A nanobody against the Listeria protein Lmo2424

The target, Lmo2424 or possibly one domain of it, has the sequence: MRTAQKKGEDFVVFFFTPMCGSCQIASRLVDVVIEADGIQTEVAKVNLNYVPDIAQSLEITSVPALVKFKNGQPADLSYQLHDATAIFEFLYSE

The starting nanobody has the sequence: DVQLQASGGGSVQAGGSLRLSCVASQNISRIPLFGWYRQVPGSQRERVALILASTKDYAGSVEGRFTISRDNAKNSIYLQMNNLKPEDSAVYYCRAEGRNDYWGQGTQVTVSS

Here is the predicted structure of the unmutated complex.
Amino acid sequence: MRTAQKKGEDFVVFFFTPMCGSCQIASRLVDVVIEADGIQTEVAKVNLNYVPDIAQSLEITSVPALVKFKNGQPADLSYQLHDATAIFEFLYSE
Amino acid sequence: DVQLQASGGGSVQAGGSLRLSCVASQNISRIPLFGWYRQVPGSQRERVALILASTKDYAGSVEGRFTISRDNAKNSIYLQMNNLKPEDSAVYYCRAEGRNDYWGQGTQVTVSS
């Protein structure tokens, strides 16, 4: 048996820029997906323009972007945020 | 519900240092993003520093002088402020950002020339 994972260190970060129409749409879709499934996934929404060191560390090249963190570490990155099904599969499929 | 208690403000001469603390009422390890913001009366709050996991970013006006840090074991976020200038005078607020957005009550920093 592996050492138990620390709970509460899994979360999601959504990256956007202000004048990005697709980011506004993706942001709403992320909210819908997370609220509808009842899992209560922690999500933060971050303006990429103010976090160049974070953007470089995560290798983010476009917005909107969604990053999964597991155990406090980046685990996966997606730019396919045009519909709720794609977002749901990214967040909750194994 | 997370409550944040900010402290460490005070009066200091230009060139001095202060360390702000923000203590959370609950375990902060699952909250993605913390930040320090500041506000001068009559202006909007402005971002000073952000920390996402262990990666940090700063507003240009404070880079090289301020350091944000996060200690999950103590449920605390800190802002070390060095080489303070009169334009750094403001009320400083800590912020926790996840599904919900939580703000501390603020702590006053006054830098005199």

The site spans strands, helices and loops of the target. Binder CDR1 lies against target G8, F11, E42 and A44, CDR2 covers target V13, F69 and the helical stretch around I54, and CDR3 meets target E35, E42 and V43. Residues are numbered sequentially along each chain, not by an antibody scheme, and all mutations are in the binder. Every structure and change in binding described here is a computational prediction, not an experimental observation.

The first variant, L52->A, shortens a CDR2 leucine that rests against target V13, I54 and F69. The mutation is expected to hurt, and the starting sequence remains the working design. No reliable binding geometry emerges, but alanine is probably too small to cover this hydrophobic patch.

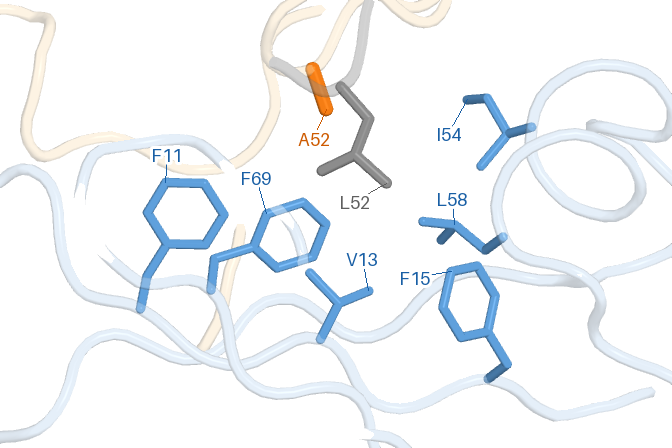
L52->A is overlaid on the earlier pose, with the old side chain gray, the new one orange and target residues, including V13, I54 and F69, blue. In every panel, a dashed line is a polar contact in that particular model; the discussion ignores those that don't recur across predictions.

T55->N replaces a CDR2 threonine that leans on target I54. This variant is more likely to bind, by the model, and becomes the working design. The asparagine only grazes target I54, S57 and L58, while binder L52 gains a contact with target F15. The benefit may come from how the loop settles.

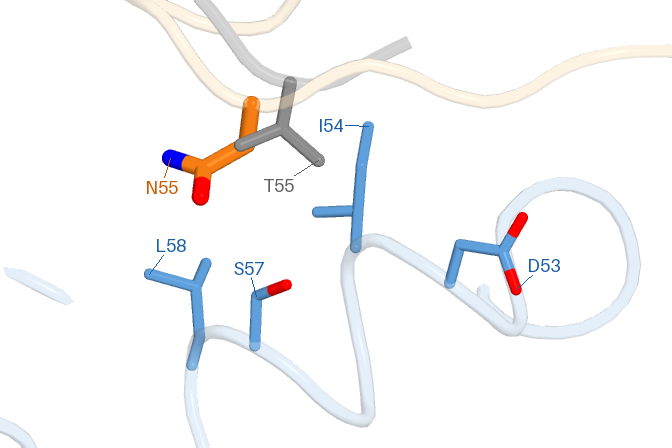
T55->N is shown with target D53, I54, S57 and L58.

L50->N/D57->A alters two CDR2 residues. Binder L50 brushes target Y50 and V51, while binder D57 lies against target V51, D53 and I54 and hydrogen-bonds to the backbone of the latter two. The pair is predicted to destabilize the complex greatly and is dropped. The model cannot place the variant with confidence. Loss of the aspartate's hydrogen bonds is a plausible cause, although the two mutations cannot be separated.

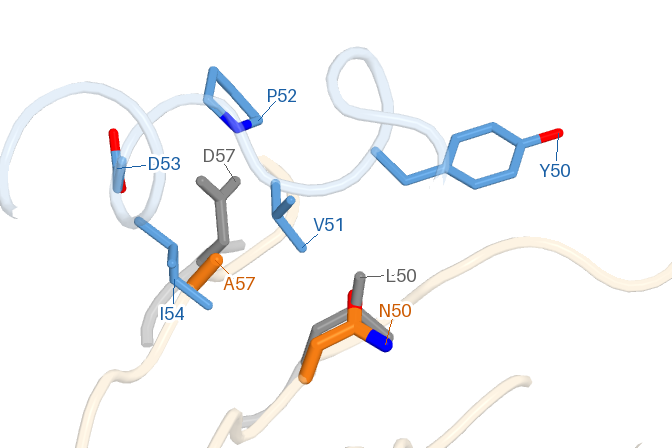
L50->N/D57->A appears beside target Y50 through I54.

In R30->D/G98->Y, a CDR1 charge is reversed and a CDR3 glycine acquires a ring. The arginine is in light contact with target G8, F11, Q40 and E42, and the glycine with target E42, V43 and A44. Together the mutations are expected to hurt badly, and neither is kept. The pose is uncertain. Repulsion from target E42, crowding by the tyrosine, or both could be responsible.

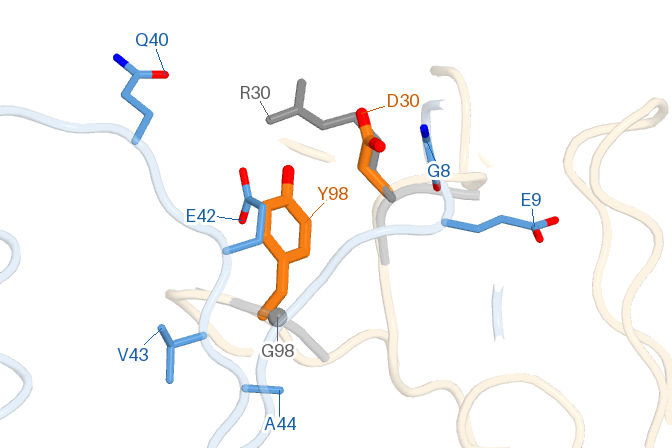
R30->D/G98->Y is drawn with target G8, Q40, E42, V43 and A44.

S29->K puts a positive charge on a CDR1 position that touches target E9. Predicted binding is about the same, so the working design retains serine. The lysine also touches target E9 but forms no salt bridge, suggesting that proximity to an opposite charge is worth little here.

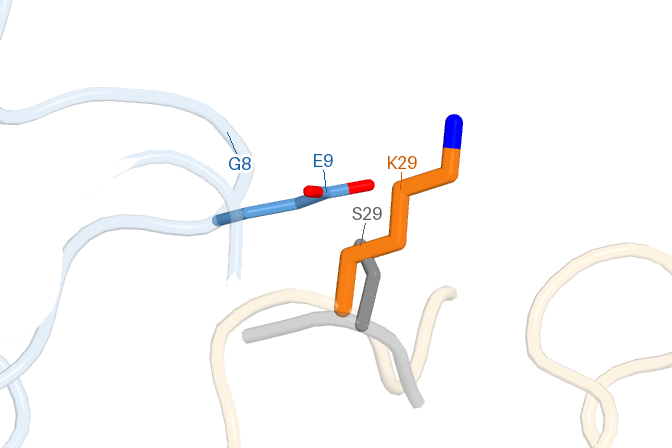
S29->K sits next to target G8 and E9.

R99->K exchanges one basic residue for another in CDR3. The arginine lies along target E42, with backbone hydrogen bonds to target E42 and V43. By the model, the variant is less likely to bind, and arginine stays. Lysine keeps those bonds and adds one to target Q40, and binder N55 gains one to target S57, but the packing against E42 disappears. Arginine's longer, flat-ended side chain may supply something that charge alone does not.

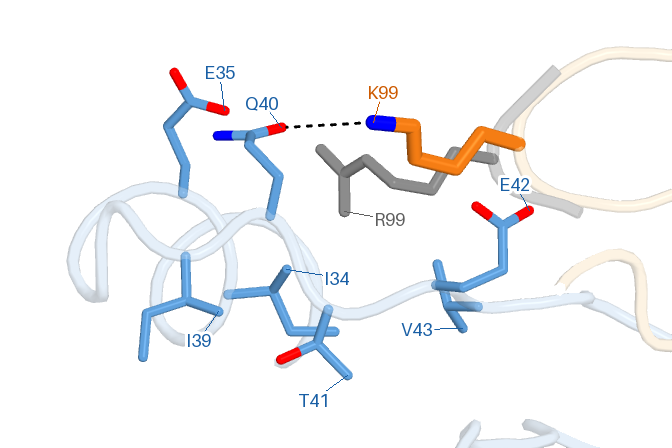
R99->K is shown among target E35, Q40, E42 and V43.

G98->L adds a branched side chain where the binder skims target E42, V43 and A44. A large destabilization of the complex is predicted, so glycine is retained. No dependable pose is found. There may be no room for bulk so near the target strand, or CDR3 may need a backbone conformation that favors glycine.

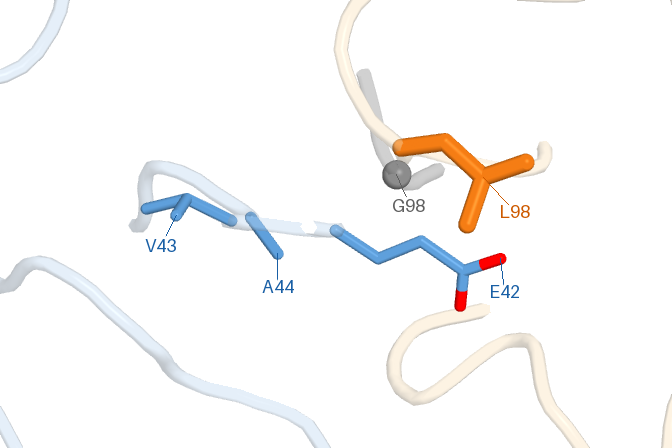
G98->L faces target E42, V43 and A44.

S29->F places an aromatic ring at the serine beside target E9. It is expected neither to help nor to hurt, and is not adopted. The ring rests on target G8 instead, and binder L52 loses its contact with target F15. With lysine and phenylalanine both tolerated, this position seems peripheral.

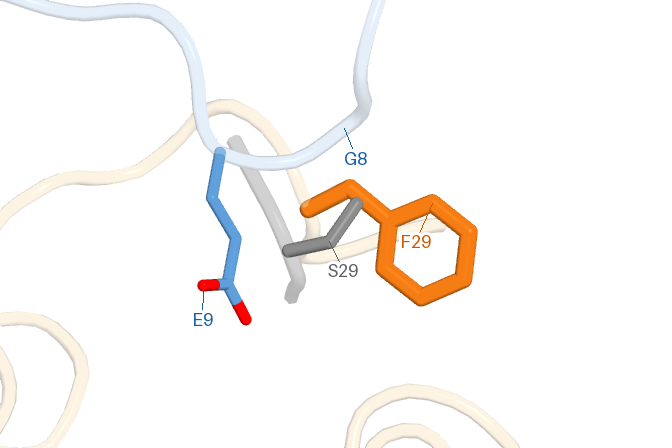
S29->F appears with target G8 and E9.

D57->M substitutes a flexible, nonpolar chain for the aspartate that bonds to the backbone of target D53 and I54. The model makes this variant far less likely to bind, and it is set aside. Its placement is unresolved. The carboxylate probably accepts hydrogen bonds from backbone NH groups exposed near the start of a target helix, a role methionine fills poorly.

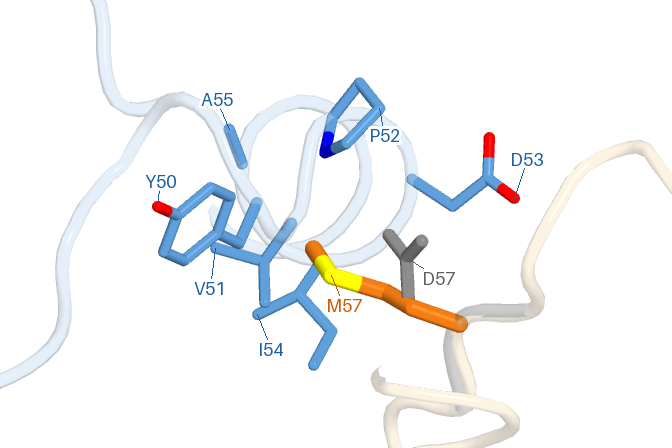
D57->M is overlaid on the earlier pose beside target Y50 through A55.

D57->E lengthens the same aspartate, which sits against target V51, D53 and I54, by one methylene. The mutation is predicted to stabilize the complex and joins N55 in the working design. Glutamate preserves the backbone hydrogen bonds and also reaches target P52. The extra length appears to improve the fit, even though the negative charge of target D53 remains close.

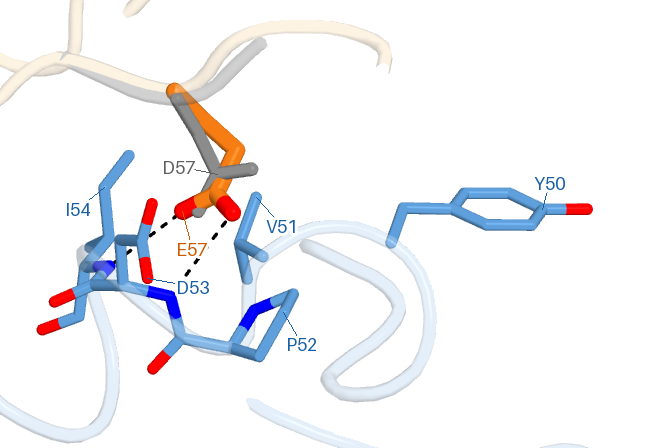
D57->E is drawn with target V51, P52, D53 and I54.

R99->S removes most of the side chain that lies along target E42. This is expected to hurt, and the working design is unchanged. Serine maintains the backbone bonds and adds its own to the main chain of target V43. Elsewhere, binder A53 meets target G72 and binder N72 bonds to target E9. As with lysine, new hydrogen bonds apparently fail to repay the lost packing.

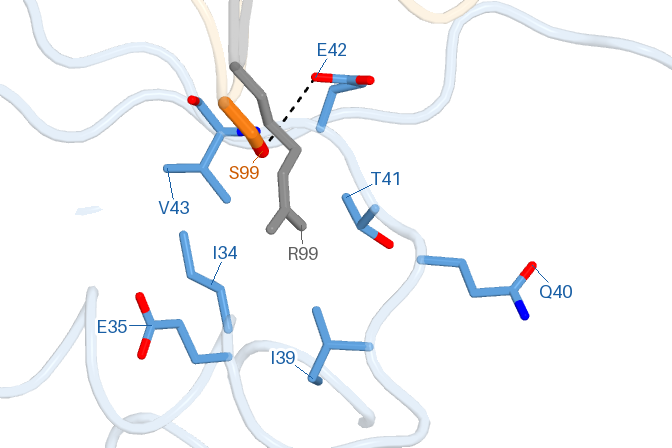
R99->S is shown near target E35, E42 and V43.

R30->M removes the charge from an arginine that now contacts target G8 and E42 and shares a main-chain hydrogen bond with G8. Binding becomes less likely in the model, so the mutation is discarded. Methionine lies against target K6 and G8, without that bond or the E42 contact, although binder S29, A53 and N72 gain contacts. A positive side chain may better suit this acidic neighborhood.

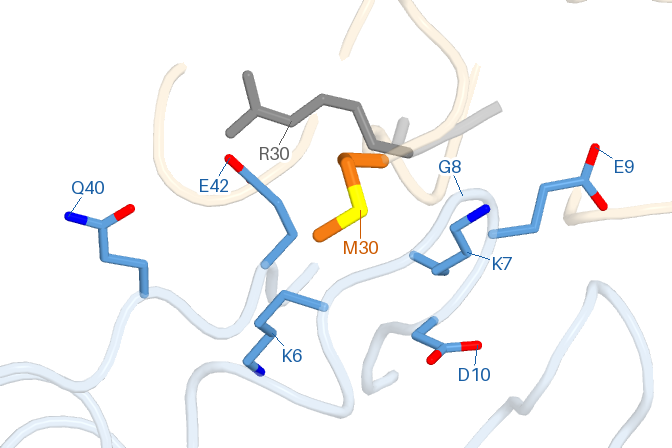
R30->M appears among target K6, G8, E9 and E42.

R99->Y brings an aromatic ring to the arginine position held against target E42 and V43. It is predicted to destabilize the complex severely and is not carried forward. Tyrosine makes only glancing contact with those residues and loses the backbone bonds, while binder R30 loses its bond to target G8. The ring probably disrupts a main-chain pairing that lysine and serine both preserve.

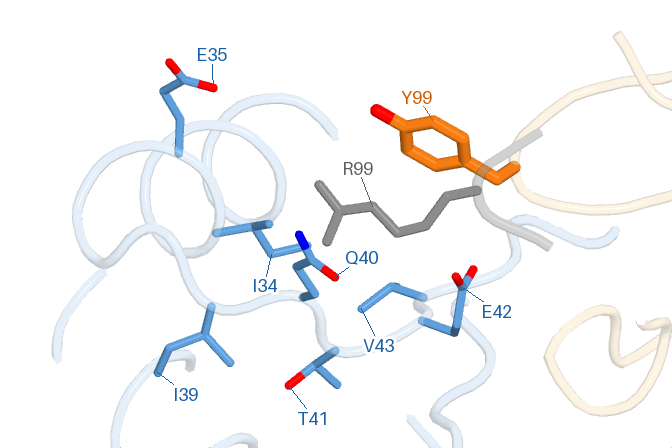
R99->Y is drawn with target I34, E35, E42 and V43.

L33->F enlarges a CDR1 leucine in loose contact with target A44 and V46. The change is expected to hurt, and leucine remains. Phenylalanine presses against target V13, A44 and V46, and CDR2 gains contacts. However, binder R30 loses its bond to target G8 and its packing with target E42, and binder R47 trades packing on target Y50 for a hydrogen bond. Filling this space may shift the rest of the interface unfavorably.

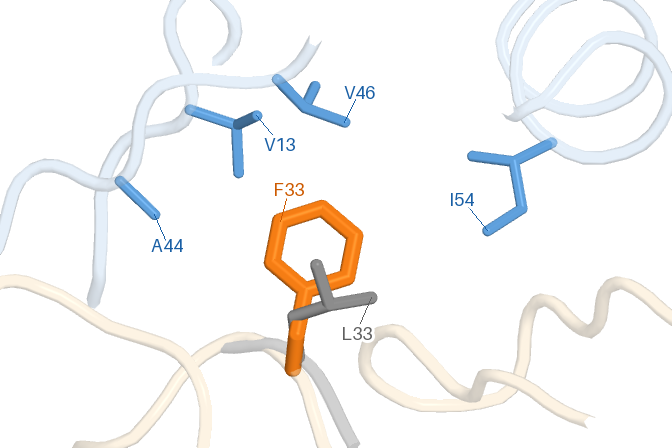
L33->F is shown with target V13, A44, V46 and I54.

L52->F enlarges the leucine nestled among target V13, F15, I54 and F69. This variant is much less likely to bind, by the model, and is rejected. It has no well-defined pose. Since alanine also fares poorly, the patch seems to select for size and shape as well as hydrophobicity.

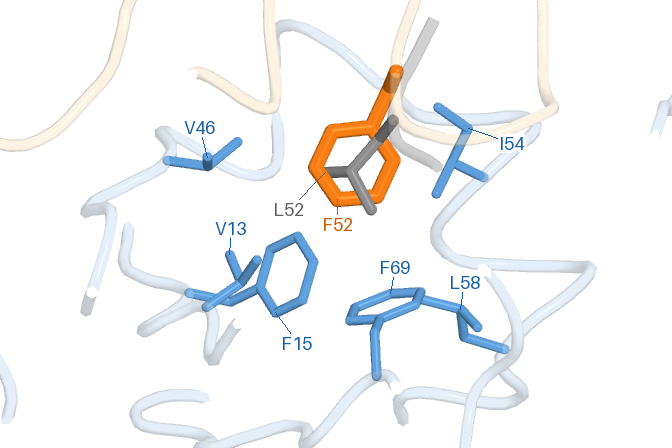
L52->F sits among target V13, F15, I54 and F69.

R30->K/L33->E changes both the arginine against target G8 and E42 and the leucine near target A44 and V46. The combination is predicted to destabilize the complex strongly, and neither mutation is kept. Both new residues reproduce the old contacts, while binder L52 shifts from target F69 to V46 and binder R47 bonds to the backbone of target Y50. These contacts do not explain so large a loss, though placing a carboxylate beside nonpolar residues could be costly.

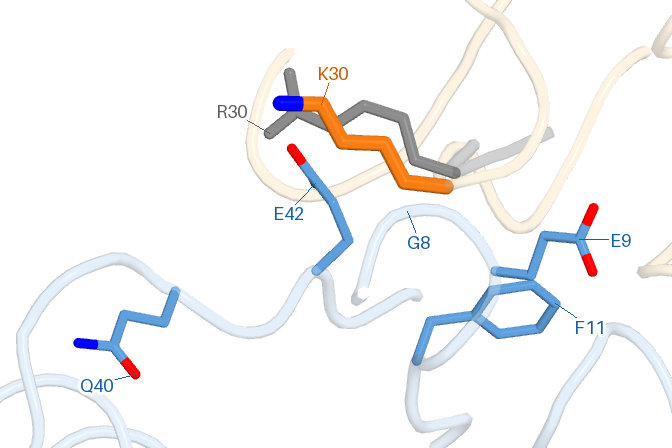
R30->K is shown with target G8, F11, Q40 and E42.

I28->L/N55->Y pairs a mutation at a CDR1 residue lacking any steady target contact with one at the asparagine resting on target I54. The two are expected to hurt considerably, leaving the working design as it is. The model settles on no clear arrangement. Tyrosine might crowd the target helix, or leucine might reshape CDR1, but neither is tested alone.

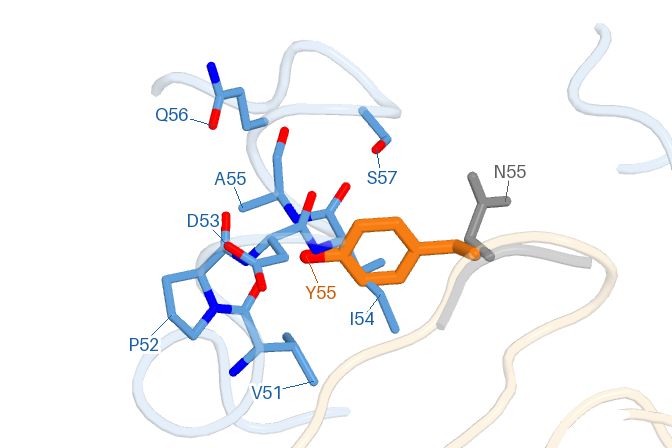
N55->Y is overlaid on the earlier pose near target D53, I54 and S57.

S29->K/L52->I revisits the serine that now brushes target G8, E9 and F11, and the leucine against target V13, F15, I54 and F69. The pair is expected to help, and both mutations enter the working design. Lysine contacts target E9, and isoleucine holds target V13, I54 and F69 but not F15. Binder R30 loses its bond to target G8 and its packing with target E42, so the contacts offer no simple explanation. The earlier neutral result for lysine hints that isoleucine's shape matters, but a joint effect remains possible.

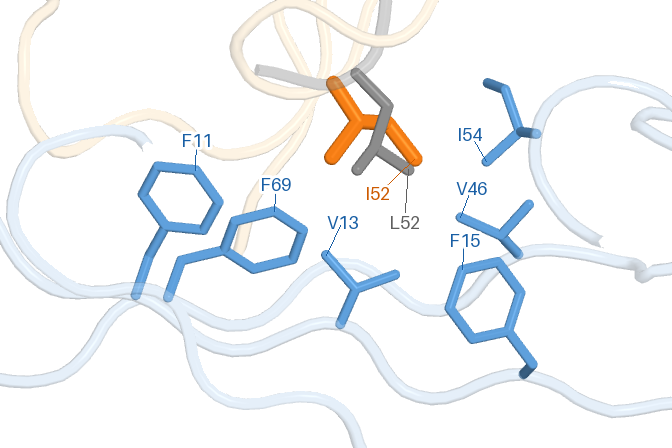
L52->I appears with target V13, F15, I54 and F69.

E57->L puts a hydrocarbon in place of the glutamate that spans target V51 through I54 and bonds to the backbone there. The model predicts a sharply destabilized complex, so glutamate stays. No trustworthy pose results. As with methionine, relief from the like charge of target D53 seems a poor exchange for the hydrogen bonds.

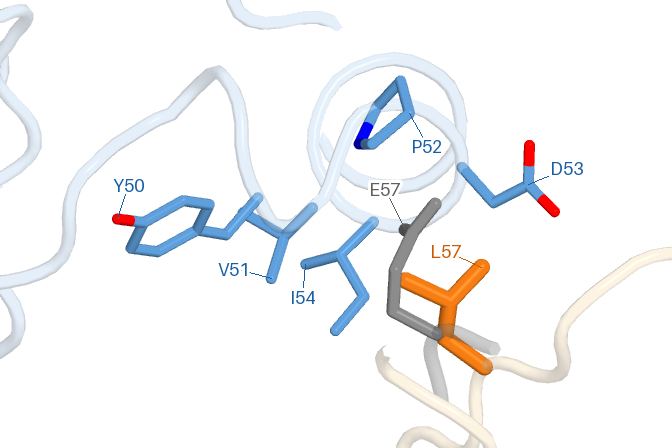
E57->L is drawn beside target Y50 through I54.

The best design carries S29->K/L52->I/T55->N/D57->E. It is far more likely to bind than the starting nanobody, by the model, and its interface is predicted with confidence.

Its sequence is: DVQLQASGGGSVQAGGSLRLSCVASQNIKRIPLFGWYRQVPGSQRERVALIIASNKEYAGSVEGRFTISRDNAKNSIYLQMNNLKPEDSAVYYCRAEGRNDYWGQGTQVTVSS

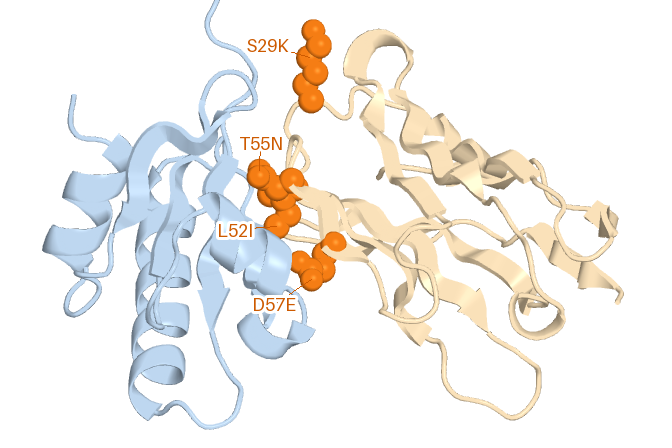
The final complex has the target in pale blue and the binder in pale orange, with side chains that differ from the start as orange spheres.

Against this target, the predictions favor a carboxylate at binder position 57, preferably glutamate, to bond with the backbone of target D53 and I54. They favor a medium-sized, branched aliphatic residue at binder 52, against target V13, I54 and F69, and asparagine over threonine at binder 55. In CDR3 they favor glycine at 98 and arginine at 99, which in the final complex pairs with the backbone of target V43, lies along target E42 and forms a salt bridge with target E35. In CDR1, R30 and L33 are best retained, while position 29 is permissive. Binder P32, A53 and R47 also contact the target, but their preferences are untested.

The predictions disfavor aromatic rings at binder positions 33, 52 and 99, bulk at 98, shortened side chains at 52 and 99, and nonpolar replacements at 57. They reward close fit and preserved backbone hydrogen bonding at the target's helix and strand more than the mere addition of contacts.